Scientist: The site on this MarR family transcriptional regulator from Paenibacillus mixes hydrophobic side chains with histidines and charged groups. How does a helical minibinder cover the greasy parts while satisfying the polar ones?

The target is: MSTDHKPDMPQINRALIEQIRENSARAVLFHQAIADEYGLNATDHKCLMFLSQGEGEGVTAGQLAELTGLTTGAVTSIIDRLEKAGFARREKDPNDRRKVIVRAIPEQVARIGERFRSIQDNTLKLLSRYSEQELQVILDFLQASNQMSMDEIERIHGKD

The starting binder is: MTIEERIKEVKELEKELKEFLKDIDPNNEIQMAQLFFKMSRLSEALYKLKTQVLEEQYEKENQ

This is the structural model for those sequences.
Amino acid sequence: MSTDHKPDMPQINRALIEQIRENSARAVLFHQAIADEYGLNATDHKCLMFLSQGEGEGVTAGQLAELTGLTTGAVTSIIDRLEKAGFARREKDPNDRRKVIVRAIPEQVARIGERFRSIQDNTLKLLSRYSEQELQVILDFLQASNQMSMDEIERIHGKD
Amino acid sequence: MTIEERIKEVKELEKELKEFLKDIDPNNEIQMAQLFFKMSRLSEALYKLKTQVLEEQYEKENQ
Repeated sequence: MSTDHKPDMPQINRALIEQIRENSARAVLFHQAIADEYGLNATDHKCLMFLSQGEGEGVTAGQLAELTGLTTGAVTSIIDRLEKAGFARREKDPNDRRKVIVRAIPEQVARIGERFRSIQDNTLKLLSRYSEQELQVILDFLQASNQMSMDEIERIHGKD
Repeated sequence: MTIEERIKEVKELEKELKEFLKDIDPNNEIQMAQLFFKMSRLSEALYKLKTQVLEEQYEKENQ
């Protein structure tokens, strides 16, 4: 016979709390695992994001530094990695041959997008296991949890 | 970066992602890559915020 000095929480509540913690950690690992498949780190992705915006017109290294908030030296290293990995290419500006424009290679960016769409399709399949009412409960919980976390962080560090 | 600056960054990235989602075409692979990049940035920013909050709480409790 066990004598408890503390209240025990229900088993389902303990399981949910543990899964919330695990899910947060796995979200970071998931994005890194996809990036690792292509040999790119998080800052490489940030630069590739800006290079692939719009119609893919490309930007100078200086413009990319401004867009990303990185130094020109850091951006130059990232461009070297993206070019070596086949995701970007340096080209001369047709209106100013002294300028170098960096462009994303659309076919290579599209491969990342295709992979991510396939993963999203698997997520949709997982969601299909639940009724609309069950999904609404999950959504409500996730939204409330996100708000509670931000509110508590702000209380600790931002409000007097 | 301070925790306040990290909170601001997370909020800006969330706003950017929300605006991007309004017009996304899931059959456009370039847009899907953009979605992945934006989600990856947000996930990393959230991780860094959570890590720093925990580190500062630990330092307070052990002073």

Colleague: Mostly through its second helix. All structures and binding changes here are computed, and none is confirmed by measurement.

Scientist: Take threonine in place of the binder's Asn27, which grazes target Arg117, and isoleucine in place of Phe36, which sits among target His31, Ile34, His45, Ile112 and Phe116.

Colleague: Predicted affinity is far lower, and no reliable pose emerges. Isoleucine may be too short for that pocket, though two substitutions are involved.

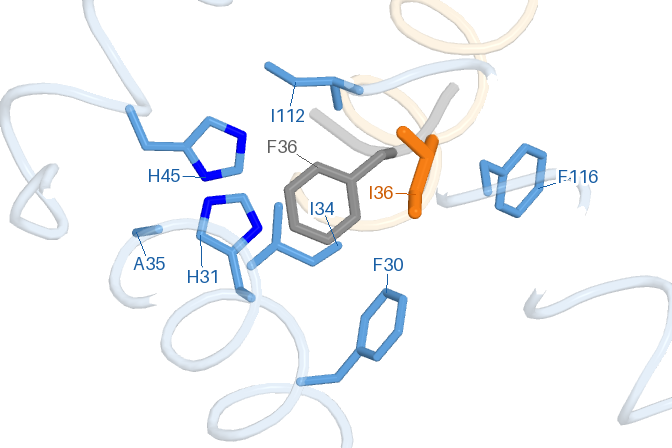
Isoleucine in place of Phe36 near target His31, His45 and Phe116, with old side chain gray, new orange and target residues blue. Throughout, dashed lines are the polar contacts of just the one model drawn; a bond that most other predictions lack is treated as absent in the text.

Scientist: What about methionine in place of Ile7 and threonine in place of Val53? Both meet target Ile153, the valine only faintly.

Colleague: Predicted binding is essentially unchanged. Met7 adds target His157 and Thr53 rests on Ile153 and Ile156, without evident benefit. The starting design remains the running best.

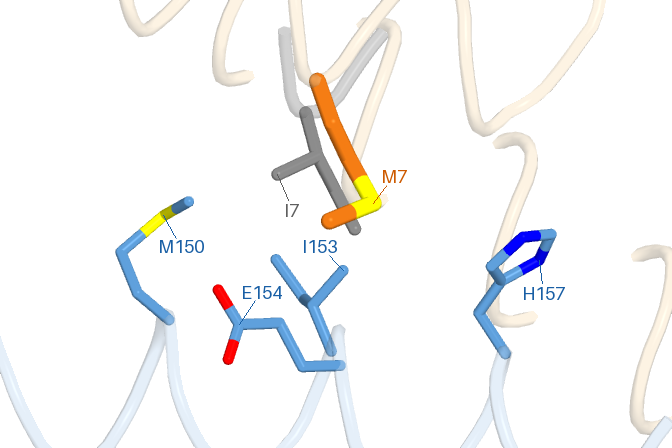
Methionine in place of Ile7, with target Ile153 and His157.

Scientist: Try tyrosine in place of Ser40, leucine in place of Arg41 and glutamate in place of Ser43. Ser40 touches target His31, Arg41 lies against target Lys46 and Met49, and Ser43 brushes target Ala27, Val28 and His31.

Colleague: The calculation favors this mutant, which becomes the running best. Tyr40 spans target His31, Ala35, Ala42 and His45 and hydrogen-bonds to Gln32. Leu41 keeps the packing without putting a positive charge beside Lys46, and Glu43 hydrogen-bonds to His31. Any of these could contribute.

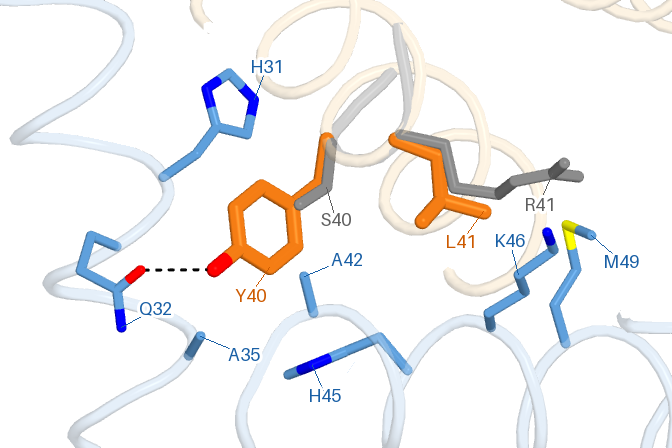
Tyrosine in place of Ser40 and leucine in place of Arg41, with target His31, His45, Lys46 and Met49.

Scientist: Now aspartate in place of Glu29, glutamine in place of Met39 and phenylalanine in place of Tyr40? Glu29 forms a salt bridge with target Arg117, Met39 leans on target Phe116, and Tyr40 has the contacts just described.

Colleague: Predicted affinity is about the same, so none is kept. Asp29 holds the salt bridge but nears the like charge of target Glu114, and Gln39 makes little contact. Phe40 preserves the packing, suggesting the hydroxyl is dispensable.

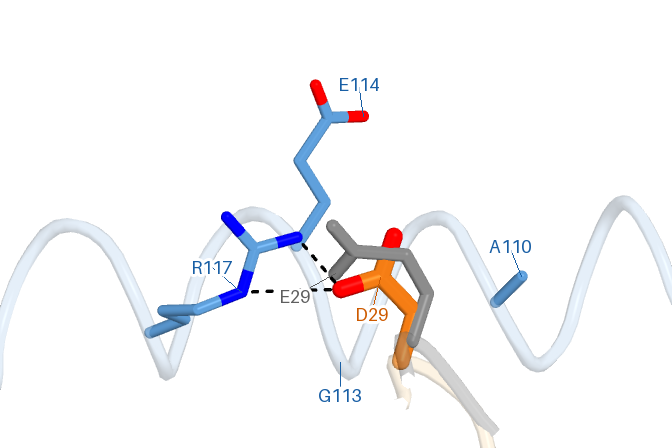
Aspartate in place of Glu29, with target Glu114 and Arg117.

Scientist: And arginine in place of Ala33, which nestles against target Val109 and Ile112, with leucine in place of Phe36 in its pocket?

Colleague: This is strongly disfavored by the calculation, with no trustworthy pose. A long charged chain may not fit where alanine sits, and leucine may underfill the pocket.

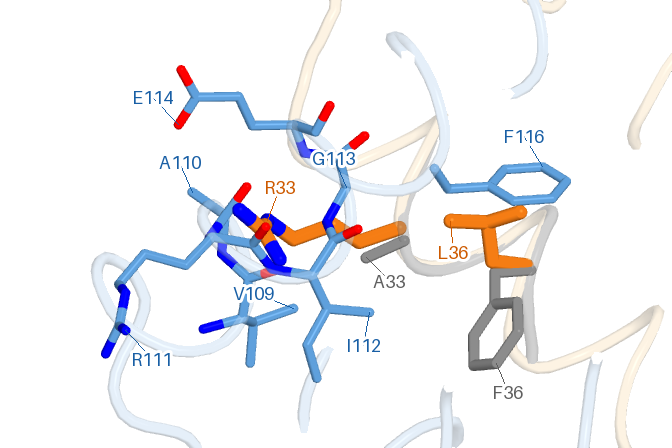
Leucine in place of Phe36 and arginine in place of Ala33, laid onto the earlier pose near target Val109, Ile112 and Phe116.

Scientist: Suppose isoleucine in place of Phe36 comes with serine in place of Glu44, which just reaches target Ala42.

Colleague: Predicted binding is greatly reduced, and the pose is uncertain. Isoleucine at 36 has now fared badly with different partners, which points toward the missing ring.

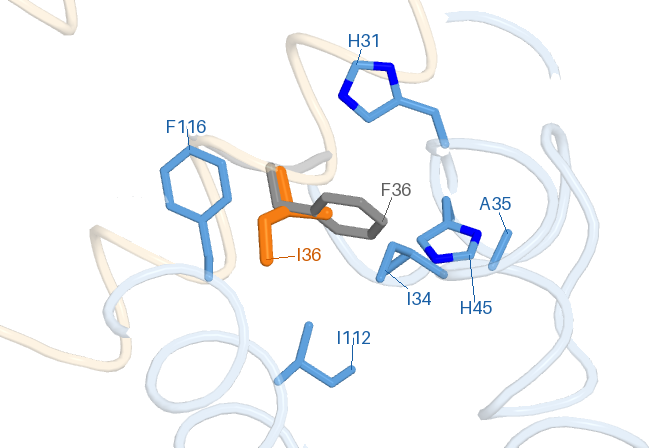
Isoleucine in place of Phe36, with target Ile34, His45 and Phe116.

Scientist: Consider glutamine in place of Leu35, glutamine in place of Tyr47 and phenylalanine in place of Val53. The originals touch target Phe116, Val28 and, lightly, Ile153 and His157, respectively.

Colleague: Predicted affinity hardly moves, and the running best stands. Gln35 still meets Phe116, Gln47 largely lets go of Val28, and Phe53 finds target Ile156. These positions seem tolerant, unless the effects cancel.

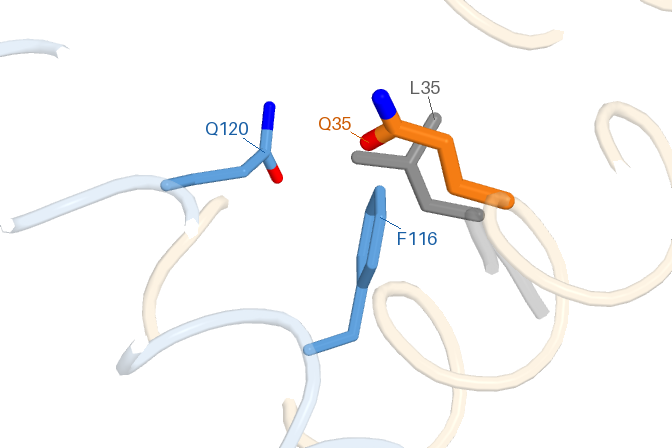
Glutamine in place of Leu35, with target Phe116 and Gln120.

Scientist: How about valine in place of Ile30, tryptophan in place of Phe36 and isoleucine in place of Lys50? Ile30 covers target Pro106, Val109 and Ala110, Phe36 occupies its pocket, and Lys50 skims target Ser24.

Colleague: They are expected to reduce affinity. Val30 loses most of that packing, and Trp36 gains target Ala35 but loses His45. Either could outweigh the contact Ile50 makes with target Ile153.

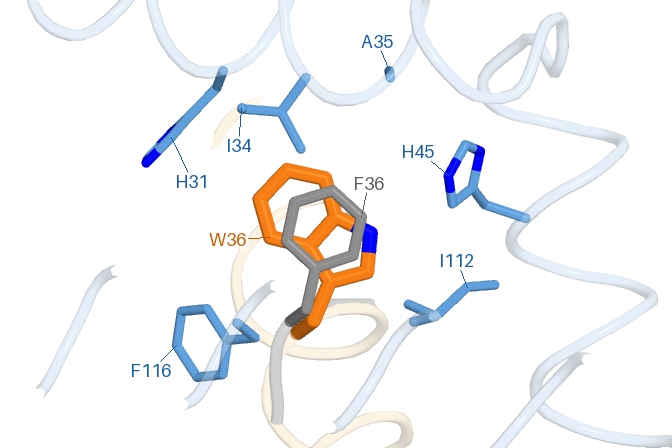
Tryptophan in place of Phe36, with target Ala35, His45 and Phe116.

Scientist: What of just aspartate in place of Glu29 and phenylalanine in place of Tyr40, which bond to target Arg117 and Gln32 respectively?

Colleague: Predicted binding is about unchanged, and they are not kept. The salt bridge and ring packing persist. Since adding Gln39 gave the same result, that substitution appears roughly neutral.

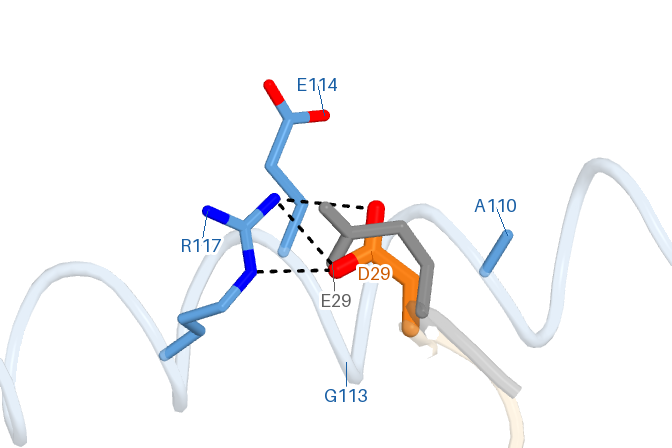
Aspartate in place of Glu29, with target Ala110, Glu114 and Arg117.

Scientist: Leu41 lies on target Lys46 and Met49, and Tyr47 on target Val28. What happens with glutamate in place of Leu41 and valine in place of Tyr47?

Colleague: Predicted affinity is lower. Val47 retains its contact, while Glu41 forms a salt bridge with Lys46 but leaves Met49. The charge pair may not repay the lost hydrophobic packing.

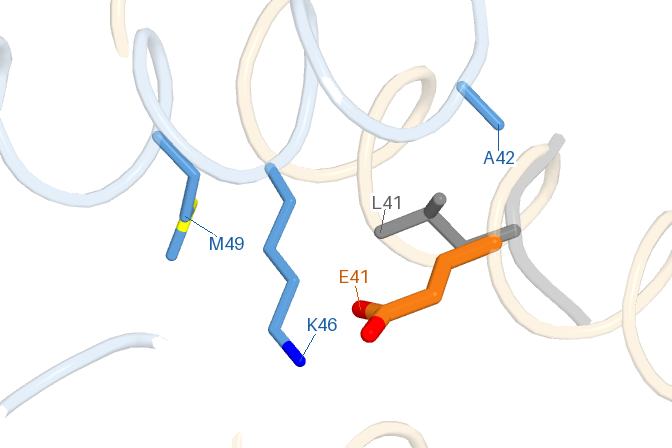
Glutamate in place of Leu41, with target Lys46 and Met49.

Scientist: Take aspartate in place of Ile30, glutamate in place of Gln34 and phenylalanine in place of Tyr40. Ile30 covers the target's Val109 patch, Gln34 hydrogen-bonds to target Ser52 and the Met49 backbone, and Tyr40 lies across target His31 and His45.

Colleague: The calculation strongly disfavors this mutant and yields no dependable pose. Phe40 was tolerated earlier, so suspicion falls on the acids. One puts charge on a nonpolar patch, and the other removes a hydrogen-bond donor.

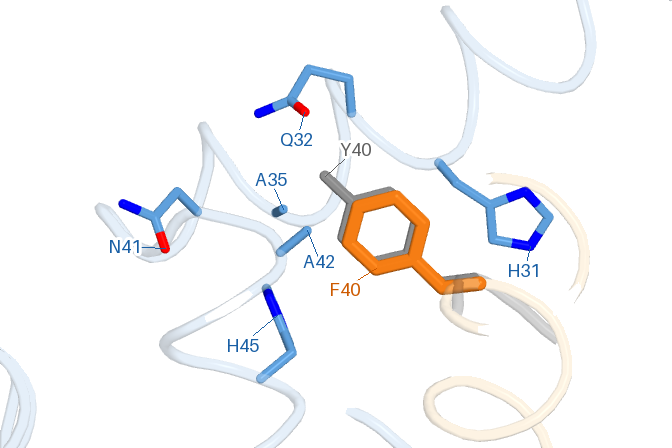
Phenylalanine in place of Tyr40, with target His31, Gln32 and His45.

Scientist: And leucine in place of Glu29, which contacts target Ala110, Glu114 and Arg117, plus tyrosine in place of Phe36, beside target His45?

Colleague: Predicted binding is improved, making this the running best. Leu29 lies against the same three residues, and binder Asn27 now hydrogen-bonds to Arg117. Tyr36 loses target His31 but keeps the other pocket contacts and hydrogen-bonds to His45. That fit may help, though neither substitution is isolated.

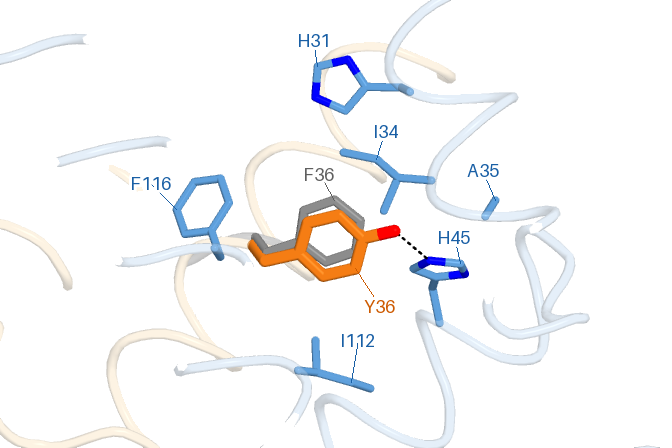
Tyrosine in place of Phe36, with target Ile34, His45, Ile112 and Phe116.

Scientist: What about threonine in place of Ile30, on the target's Val109 patch, and histidine in place of Leu41, on target Lys46 and Met49?

Colleague: Predicted affinity falls. Thr30 scarcely reaches the target, whereas His41 keeps both neighbors. Binder Gln34 also rearranges its hydrogen bonds. Reduced hydrophobic coverage is a plausible cause.

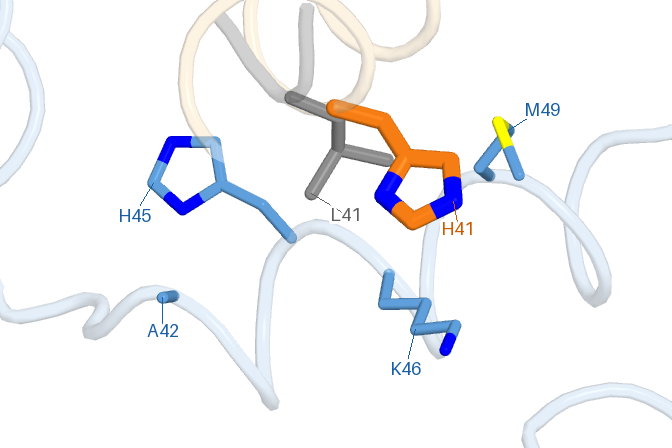
Histidine in place of Leu41, with target Lys46 and Met49.

Scientist: Then asparagine in place of Ile30, on that same patch, and proline in place of Met39, against target Phe116?

Colleague: These are expected to reduce affinity sharply. Both new residues make only glancing contact, and binder Met32 also loses Phe116. Asparagine probably covers the patch poorly, and proline may distort the helix.

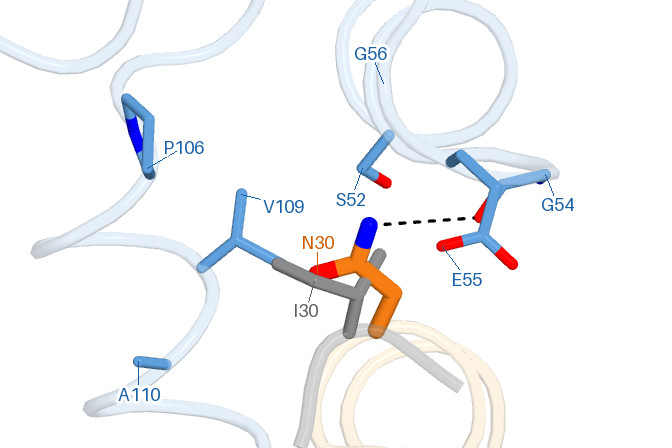
Asparagine in place of Ile30, with target Pro106, Val109 and Ala110.

Scientist: Try aspartate in place of Asn28 and glutamine in place of Lys50. Neither original has a lasting target contact.

Colleague: Predicted affinity is higher, and this becomes the running best. Neither replacement holds a contact either. Binder Tyr36 gains target Tyr38 while Ile30 loses target Pro106, but the contacts do not clearly explain the improvement.

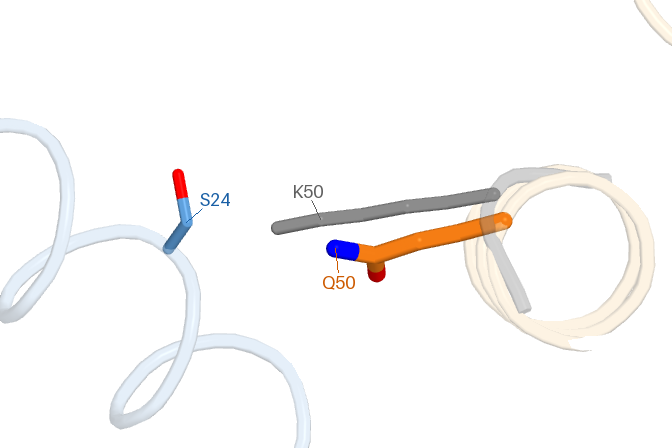
Glutamine in place of Lys50, with target Ser24.

Scientist: How about threonine in place of Tyr40, which spans target His31, Ala35, Ala42 and His45, and leucine in place of Glu44, on target Ala42?

Colleague: That mutant is disfavored by the calculation. Leu44 keeps its contact, but Thr40 only grazes the histidines, so losing the broad ring is the likelier cause.

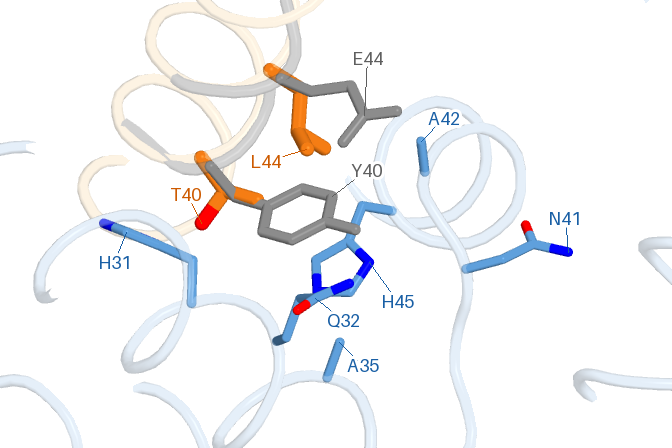
Threonine in place of Tyr40 and leucine in place of Glu44, with target His31, Ala42 and His45.

Scientist: And phenylalanine in place of Tyr40, on that same surface, with aspartate in place of Leu41, on target Lys46 and Met49?

Colleague: Predicted binding is reduced. Phe40 keeps its packing, while Asp41 nearly loses both neighbors. Given the earlier tolerance of Phe40, the short, charged aspartate is probably responsible.

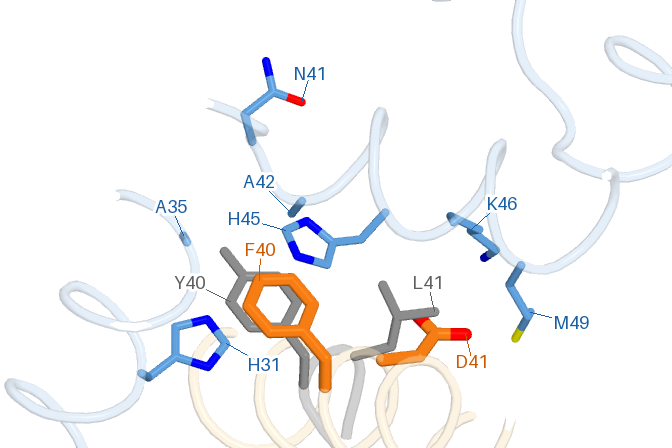
Phenylalanine in place of Tyr40 and aspartate in place of Leu41, with target His45, Lys46 and Met49.

Scientist: Which design comes out best overall?

Colleague: The one carrying Asp28, Leu29, Tyr36, Tyr40, Leu41, Glu43 and Gln50. Its predicted binding is greatly improved over the start, and its modelled interface is confident.

Its sequence is: MTIEERIKEVKELEKELKEFLKDIDPNDLIQMAQLYFKMYLLEEALYKLQTQVLEEQYEKENQ

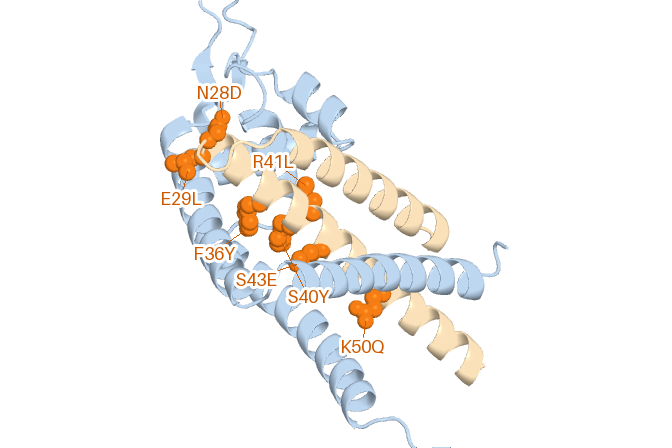
The final complex, with target pale blue, binder pale orange and side chains that differ from the start as orange spheres.

Scientist: So what does this target want from a binder?

Colleague: The predictions favor two aromatic anchors: tyrosine at 36, packed against target Ile112 and Phe116 and bonded to His45, and tyrosine or phenylalanine at 40, across target His31 and His45. They favor isoleucine at 30 on target Val109 and leucine at 41 on target Lys46 and Met49. The best design also keeps a small Ala33, a hydrogen-bonding Gln34, and Phe37 against target Leu48 and Met49, while Leu29 and Glu43 arrive in favored combinations.

Because substitutions come in groups, the cautions are inferences. Avoid aliphatic residues or tryptophan at 36, smaller or polar residues at 30, a small residue at 40, charge at 33, 34 or 41, and proline within the binding helix.